Interviewer: The target is a MafI family immunity protein from Enterobacterales: MFAERIISFGRKLNGKLDQGLLDGALDYIKFNEEPLALEILCDHICEYDINVSQAEYDEVIELAKDMGFDINDAPYKHMKDLVI

The starting antibody Fv, numbered sequentially along each chain, is: VH: EVQLVESGGGLVQPGKSLKLSCEASGFKFDYFRMHWVRQAPGRGLESVAYIRHSEGRIKYADAVKGRFTVSRDNAKNLLFLQMNILKSEDTAMYYCARLHPPLHYWGQGTMVTVSS VL: DIQMTQSPSSLPASLGDRVTINCQASQDISKNINWYQQKPGKAPKLLIYYASRLADGVPSRFSGSGSGRDSSFTISSLESEDIGSYYCQQDRDYLVTFGPGTKLEIK

Co-folded model of the target and the binder:
């Protein structure tokens, strides 16, 4: 259910996030660890200061909410500082 | 420049407690997951604890579960390791680390010796 | 915890040799494996991440490969500054684990 949404969001980071880091985060989907995949992907966004569009931010926040994450906690709270 | 400075190590008797600190500078500390890693003299590296940017997820190595507690104070750029019920096998150099490819940063380490 | 093993434990080699270190995980880790070098008295240094990608500033004589449970690390032509200990490390879980290490020595 969430796997396709996580992959779709991750594809929008091509060219912005190092490919090894992107592939490594998405690998968790293959292990049926979708929450870990999203957490690590968002950790990378914050740790590497990856700028995101408003649309990308809105997408990942809705995904995080739907998966039961607290969007007032890191990394999600820091990602709004990266919206261009 | 990124710096991680550990402190609080020393010689302690088995069964006692010790608290390690790590002061971070040169980066936005609350943006990063942090790790404690230890190395016994003449031995390999062993992960001790993992903590995300906030208190939302913490993990411990099996050998220290129930005895050690990791925490952080993001306002002060501090990472802590509370070590209770210390055993001789806990004797090691303890490193504070930001394990974040393609660049990792490690502190200099602080030595903990647990001996009668 | 995911257990990591590593062979050989000690590796004497001559300058210019091609050296290979092997690592095995207790379960499938895909390509979530990193390789570190540690010089005596120093903190570890990341060389390879995601099985085969070079970390920033790492010479191209270092390489890595593998997937699943098995991976390897290679120095194509050993140089004197390559002396030290080498560790594989899984990066599949929140809590990372390391192999026991390989001590590389010039003979």
């Amino acid at each position: 259910m969430f796997a396709e949404r996580i992959i779709s969001f991750g594809r929008k980071l091509n060219g912005k996030l190092d490919q090894g880091l992107l592939d490594g985060a998405l690998d968790y989907i293959k292990f049926n660890e979708e929450p870990l995949a999203l957490e690590i992907l968002c950790d990378h966004i914050c740790e590497y200061d990856i700028n995101v569009s408003q649309a990308e931010y809105d997408e990942v926040i809705e995904l995080a909410k739907d998966m039961g994450f607290d969007i007032n906690d890191a990394p999600y709270k820091h990602m709004k500082d990266l919206v261009i | 420049e990124v710096q991680l400075v550990e402190s609080g190590g020393g010689l302690v008797q088995p069964g006692k407690s010790l608290k390690l600190s790590c002061e971070a500078s040169g980066f936005k500390f609350d943006y990063f997951r942090m790790h404690w890693v230890r190395q016994a003299p003449g031995r390999g590296l062993e992960s001790v604890a993992y903590i995300r940017h906030s208190e939302g997820r913490i993990k411990y190595a099996d050998a220290v579960k129930g005895r050690f507690t990791v925490s952080r104070d993001n306002a002060k750029n501090l990472l802590f390791l509370q070590m209770n019920i210390l055993k001789s096998e806990d004797t090691a150099m303890y490193y504070c680390a930001r394990l974040h490819p393609p660049l990792h940063y490690w502190g200099q380490g602080t030595m903990v010796t647990v001996s009668s | 915890d995911i257990q990591m093993t590593q062979s050989p434990s000690s590796l004497p080699a001559s300058l210019g040799d091609r050296v290979t270190i092997n690592c095995q995980a207790s379960q499938d880790i895909s390509k979530n494996i990193n390789w570190y070098q540690q010089k005596p008295g120093k903190a570890p240094k990341l060389l390879i991440y995601y099985a085969s990608r070079l970390a920033d500033g790492v010479p191209s004589r270092f390489s890595g490969s593998g997937s699943g449970r098995d991976s390897s690390f290679t120095i194509s032509s050993l140089e004197s500054e390559d002396i030290g200990s080498y560790y594989c490390q899984q990066d599949r879980d929140y809590l990372v684990t390391f192999g026991p290490g390989t001590k590389l020595e010039i003979k």

Designer: All the structures and binding effects we discuss are computed predictions, not measurements.

Interviewer: Is heavy-chain p.His53Lys with p.His100Asn likely to gain or lose affinity?

Designer: Likely to lose it, so the starting design remains our reference. Lys53 replaces a hydrogen bond to target Asp43 with a salt bridge, but leaves target Pro75. His100 hydrogen-bonds to target Glu47 and Tyr48, whereas Asn100 only grazes Glu47. Either mutation could be responsible.

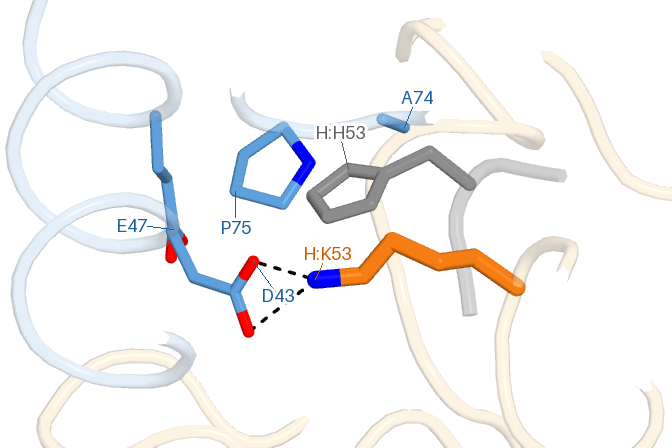
Heavy-chain p.His53Lys, with the old side chain gray, the new one orange, and target Asp43, Glu47, Ala74 and Pro75 blue. Each close-up shows one of several predicted models, with close polar atoms joined by dashes; the description keeps to bonds found in a majority of the models.

Interviewer: Is light-chain p.Arg92Tyr with p.Tyr94Arg expected to increase affinity?

Designer: No, a decrease is expected. Tyr92 adds packing against target Tyr28. Arg94 forms salt bridges with target Glu39 and Asp43, but gives up the tyrosine's contact with target Leu36. Heavy-chain arginines already serve both acids, so another may crowd them, though this candidate doesn't isolate that effect.

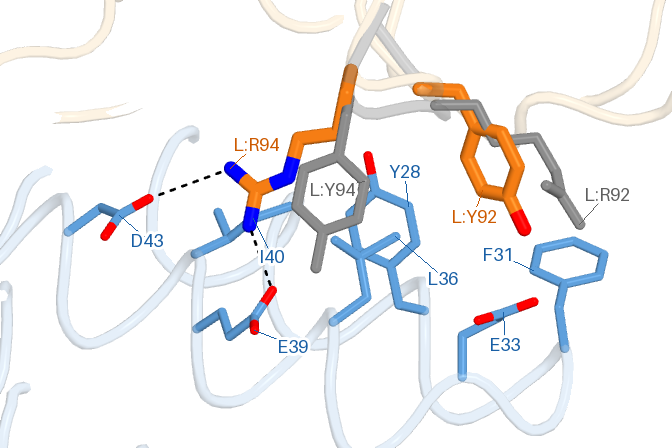
Light-chain p.Arg92Tyr and p.Tyr94Arg with target Tyr28, Phe31, Leu36, Glu39 and Asp43.

Interviewer: Does light-chain p.Asn32Leu make a stronger binder?

Designer: Yes, it is predicted to be stronger, and it becomes the reference. Asparagine only brushes the target, while leucine settles against target Gly24 and Tyr28. A glycine leaves room on a helix surface, and a nonpolar side chain plausibly fills that space beside the aromatic ring.

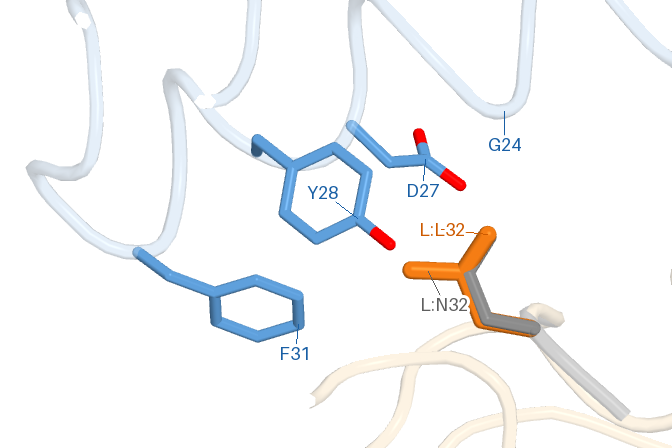
Light-chain p.Asn32Leu with target Gly24, Asp27, Tyr28 and Phe31.

Interviewer: How is affinity likely to move with heavy-chain p.Phe32Val and light-chain p.Tyr50Phe?

Designer: It is likely to fall. Valine still contacts target Glu47, with a smaller side chain. Phe50 stays against target Gly20, Asp23 and Gly24, but lacks the hydroxyl that bonds to target Asp27. That missing bond is a reasonable suspect, although the valine may contribute.

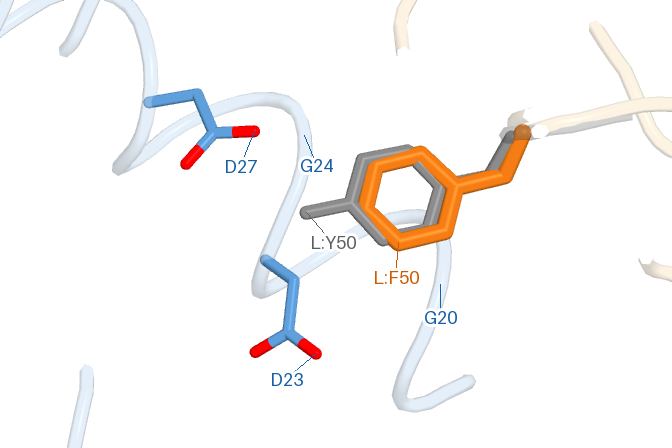
Light-chain p.Tyr50Phe with target Gly20, Asp23, Gly24 and Asp27.

Interviewer: Should we expect an increase from heavy-chain p.Pro101Gly?

Designer: Yes, an increase is expected, and the mutation is carried forward. Position 101 loses its backbone hydrogen bond to target Tyr48, but heavy-chain Leu103 gains one. Proline restricts the backbone and glycine frees it, so the loop may meet that tyrosine with less strain.

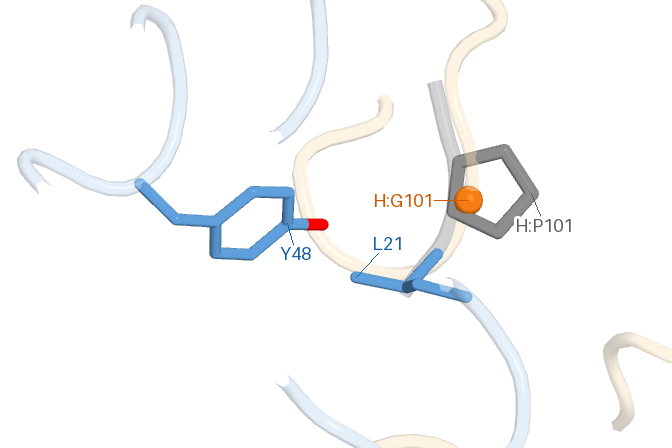
Heavy-chain p.Pro101Gly with target Leu21 and Tyr48.

Interviewer: Is the light-chain p.Tyr49Ala candidate a stronger binder?

Designer: No, it is modelled as weaker. This framework tyrosine lies against target Asp18 and hydrogen-bonds to it. Alanine makes no lasting contact, and the antibody shifts on the target, which suggests the tyrosine helps set its orientation.

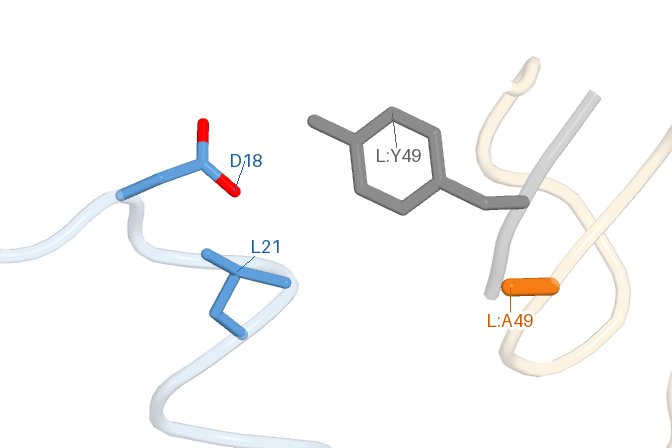
Light-chain p.Tyr49Ala with target Asp18 and Leu21.

Interviewer: Assess heavy-chain p.Asp30Ser with light-chain p.Lys31Thr: gain or loss?

Designer: A large loss is predicted. Thr31 gains a hydrogen bond to target Asp27, but Ser30 loses the backbone bond to target His78. Salt bridges from heavy-chain Lys28 to target Asp49 and heavy-chain Arg33 to target Glu47 also disappear, while others form. The first heavy-chain loop may be unsettled, but I can't assign that to one mutation.

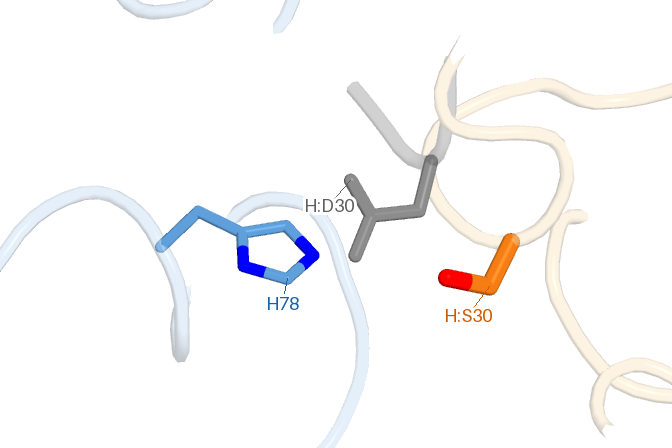
Heavy-chain p.Asp30Ser with target His78.

Interviewer: Is light-chain p.Arg92Ile expected to raise affinity?

Designer: No, a large decrease is expected. In the reference, arginine rests on target Phe31, pairs with target Glu33 and makes a backbone hydrogen bond to target Tyr28. Isoleucine keeps only the Phe31 contact, and heavy-chain contacts rearrange too. Nonpolar packing alone seems insufficient here.

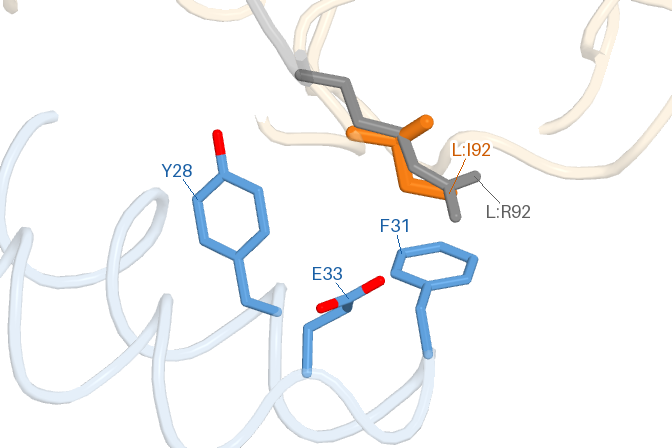
Light-chain p.Arg92Ile with target Tyr28, Phe31 and Glu33.

Interviewer: Does heavy-chain p.Arg52Ser bind more strongly?

Designer: No, the prediction is weaker binding. Arginine reaches from the second heavy-chain loop to form salt bridges with target Glu39 and Asp43. Serine holds no steady contact, probably because this acidic patch calls for both length and positive charge.

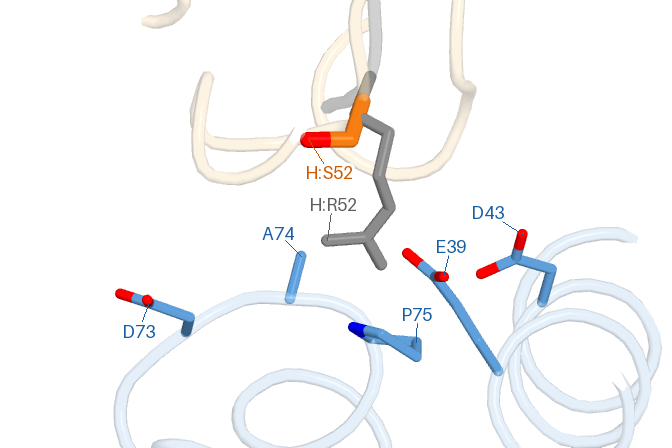
Heavy-chain p.Arg52Ser with target Glu39, Asp43 and Asp73.

Interviewer: Is light-chain p.Ser30Trp likely to gain or lose affinity?

Designer: Likely to lose it. Tryptophan adds contact with target Phe31 but gives up serine's hydrogen bond to target Asp27. The added bulk apparently doesn't compensate for depriving that carboxylate of a polar partner.

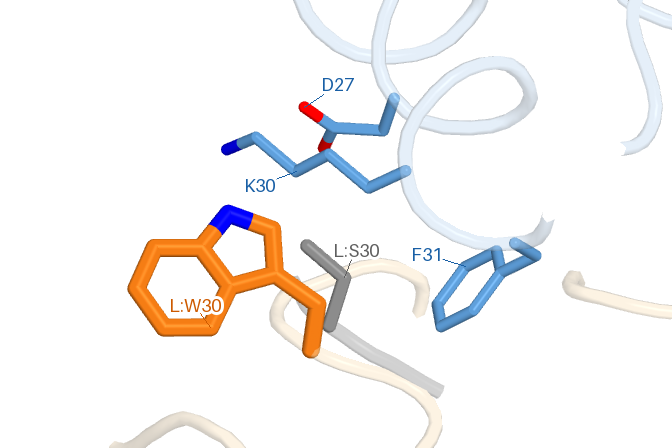
Light-chain p.Ser30Trp with target Asp27, Lys30 and Phe31.

Interviewer: Would you expect heavy-chain p.Tyr31Glu to increase affinity?

Designer: No, a decrease is expected. Tyrosine covers target Cys46 and His78, while glutamate keeps only His78, and neighbouring contacts rearrange. Losing the ring may hurt, as may bringing negative charge to a largely acidic surface.

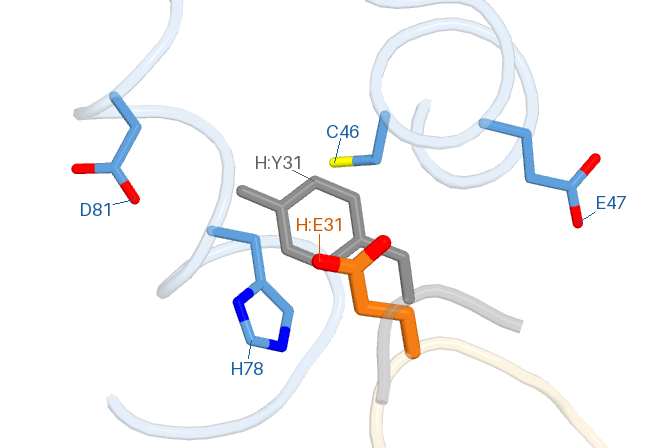
Heavy-chain p.Tyr31Glu with target Cys46, Glu47, His78 and Asp81.

Interviewer: Is the candidate with heavy-chain p.His100Thr and p.Pro102Ala stronger?

Designer: Yes, it is computed to be stronger, and both mutations join the reference. Threonine keeps histidine's packing against target Glu47. Ala102 trades proline's packing against target Leu21 and Tyr48 for a backbone hydrogen bond to Tyr48. Unlike proline, alanine has a backbone NH and no constraining ring, which may help, but the two mutations aren't separated.

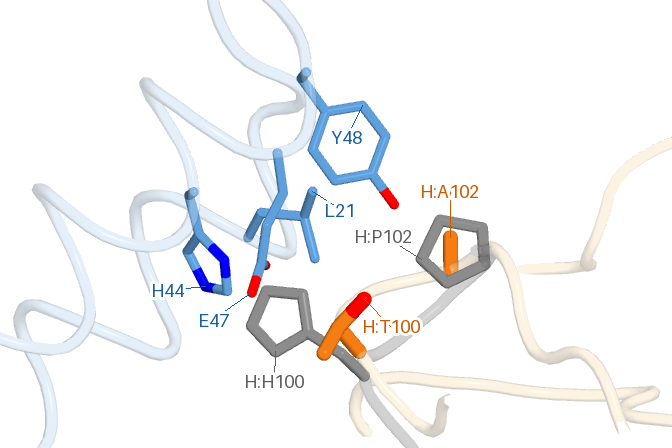
Heavy-chain p.His100Thr and p.Pro102Ala with target Leu21, His44, Glu47 and Tyr48.

Interviewer: Which way is light-chain p.Arg92Ala likely to move affinity?

Designer: Likely down. Alanine only skims target Tyr28, losing arginine's backbone bond there along with its contacts to target Phe31 and Glu33. The long side chain may help position the backbone. The contacts don't explain why isoleucine, against an earlier reference, shows the larger drop.

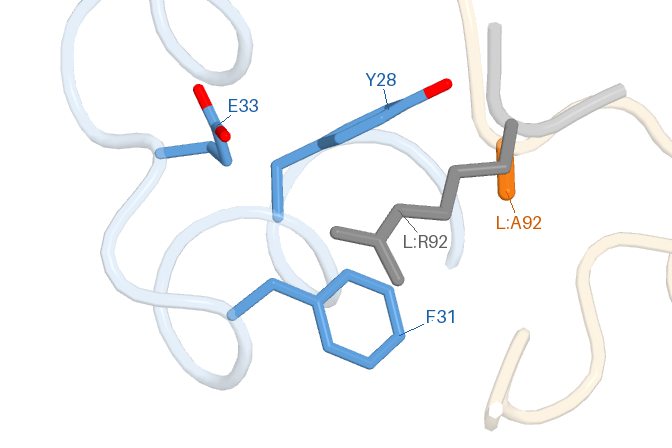
Light-chain p.Arg92Ala with target Tyr28, Phe31 and Glu33.

Interviewer: Is an increase expected from heavy-chain p.Gly56Lys with light-chain p.Tyr94Met?

Designer: Yes, affinity is expected to rise, making this the reference. Where glycine has no stable contact, Lys56 forms a salt bridge with Asp73 in a target loop. Met94 gives up tyrosine's contacts with target Leu36 and Glu39 and lies against target Ile40. Both pairings are chemically sensible, and either or both could supply the gain.

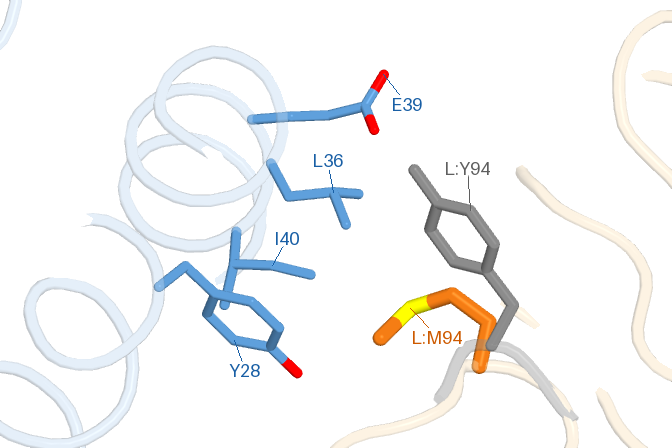
Light-chain p.Tyr94Met with target Tyr28, Leu36, Glu39 and Ile40.

Interviewer: Do heavy-chain p.Tyr31Arg and light-chain p.Arg92Tyr make a stronger binder?

Designer: No, it is predicted to bind about as well, so the reference stands. Arg31 leaves target Cys46 but forms salt bridges with target Asp49 and Asp81. Tyr92 loses the bridge to target Glu33, yet keeps the backbone bond to target Tyr28 and packs against both Tyr28 and Phe31. The mutations may each be neutral, or may cancel.

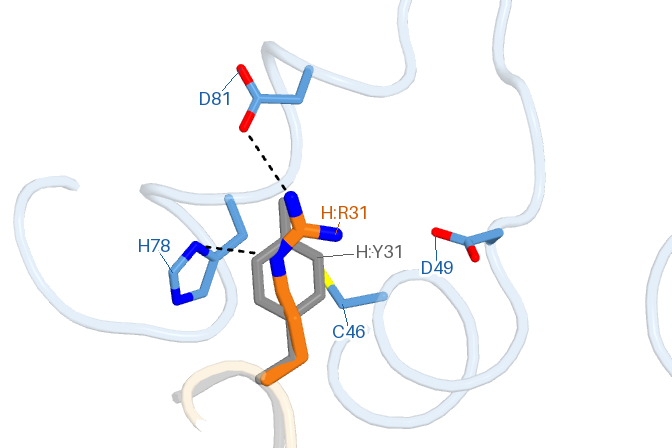
Heavy-chain p.Tyr31Arg with target Cys46, Asp49, His78 and Asp81.

Interviewer: Which design comes out best overall?

Designer: The one carrying heavy-chain p.Gly56Lys, p.His100Thr, p.Pro101Gly and p.Pro102Ala, with light-chain p.Asn32Leu and p.Tyr94Met. It is predicted to bind far better than the start, and its interface is modelled with confidence. Its sequence is: VH: EVQLVESGGGLVQPGKSLKLSCEASGFKFDYFRMHWVRQAPGRGLESVAYIRHSEKRIKYADAVKGRFTVSRDNAKNLLFLQMNILKSEDTAMYYCARLTGALHYWGQGTMVTVSS VL: DIQMTQSPSSLPASLGDRVTINCQASQDISKLINWYQQKPGKAPKLLIYYASRLADGVPSRFSGSGSGRDSSFTISSLESEDIGSYYCQQDRDMLVTFGPGTKLEIK

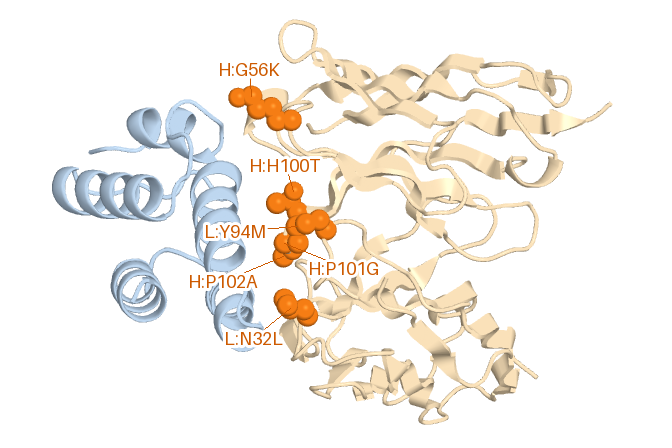
The whole final complex, with the target pale blue, the binder pale orange and side chains that differ from the start as orange spheres.

Interviewer: What does this target want from a binder?

Designer: The predictions favor long, positive side chains facing its acids: heavy-chain Arg33, Arg52 and Arg57 across target Glu39, Asp43 and Glu47, and heavy-chain Lys56 at target Asp73. Nearby, they favor keeping heavy-chain Asp30 and Tyr31 against target His78, and small residues in place of proline at heavy-chain 101 and 102, where the loop's backbone meets target Tyr48.

On the light chain, they favor nonpolar Leu32 over target Gly24 and Tyr28, and possibly Met94 against target Ile40. Hydroxyls suit the acids here, with light-chain Ser30 and Tyr50 at target Asp27 and light-chain Tyr49 at target Asp18. Light-chain 92 appears to need a side chain that covers target Phe31 while preserving the backbone bond to target Tyr28, and arginine is the best supported.

They argue against trading those hydrogen bonds for bulk, trimming heavy-chain Arg52 or light-chain Tyr49 and Arg92, or placing an acid at heavy-chain 31. Extra salt bridges are no guarantee of predicted affinity, especially where the target's acids already have partners.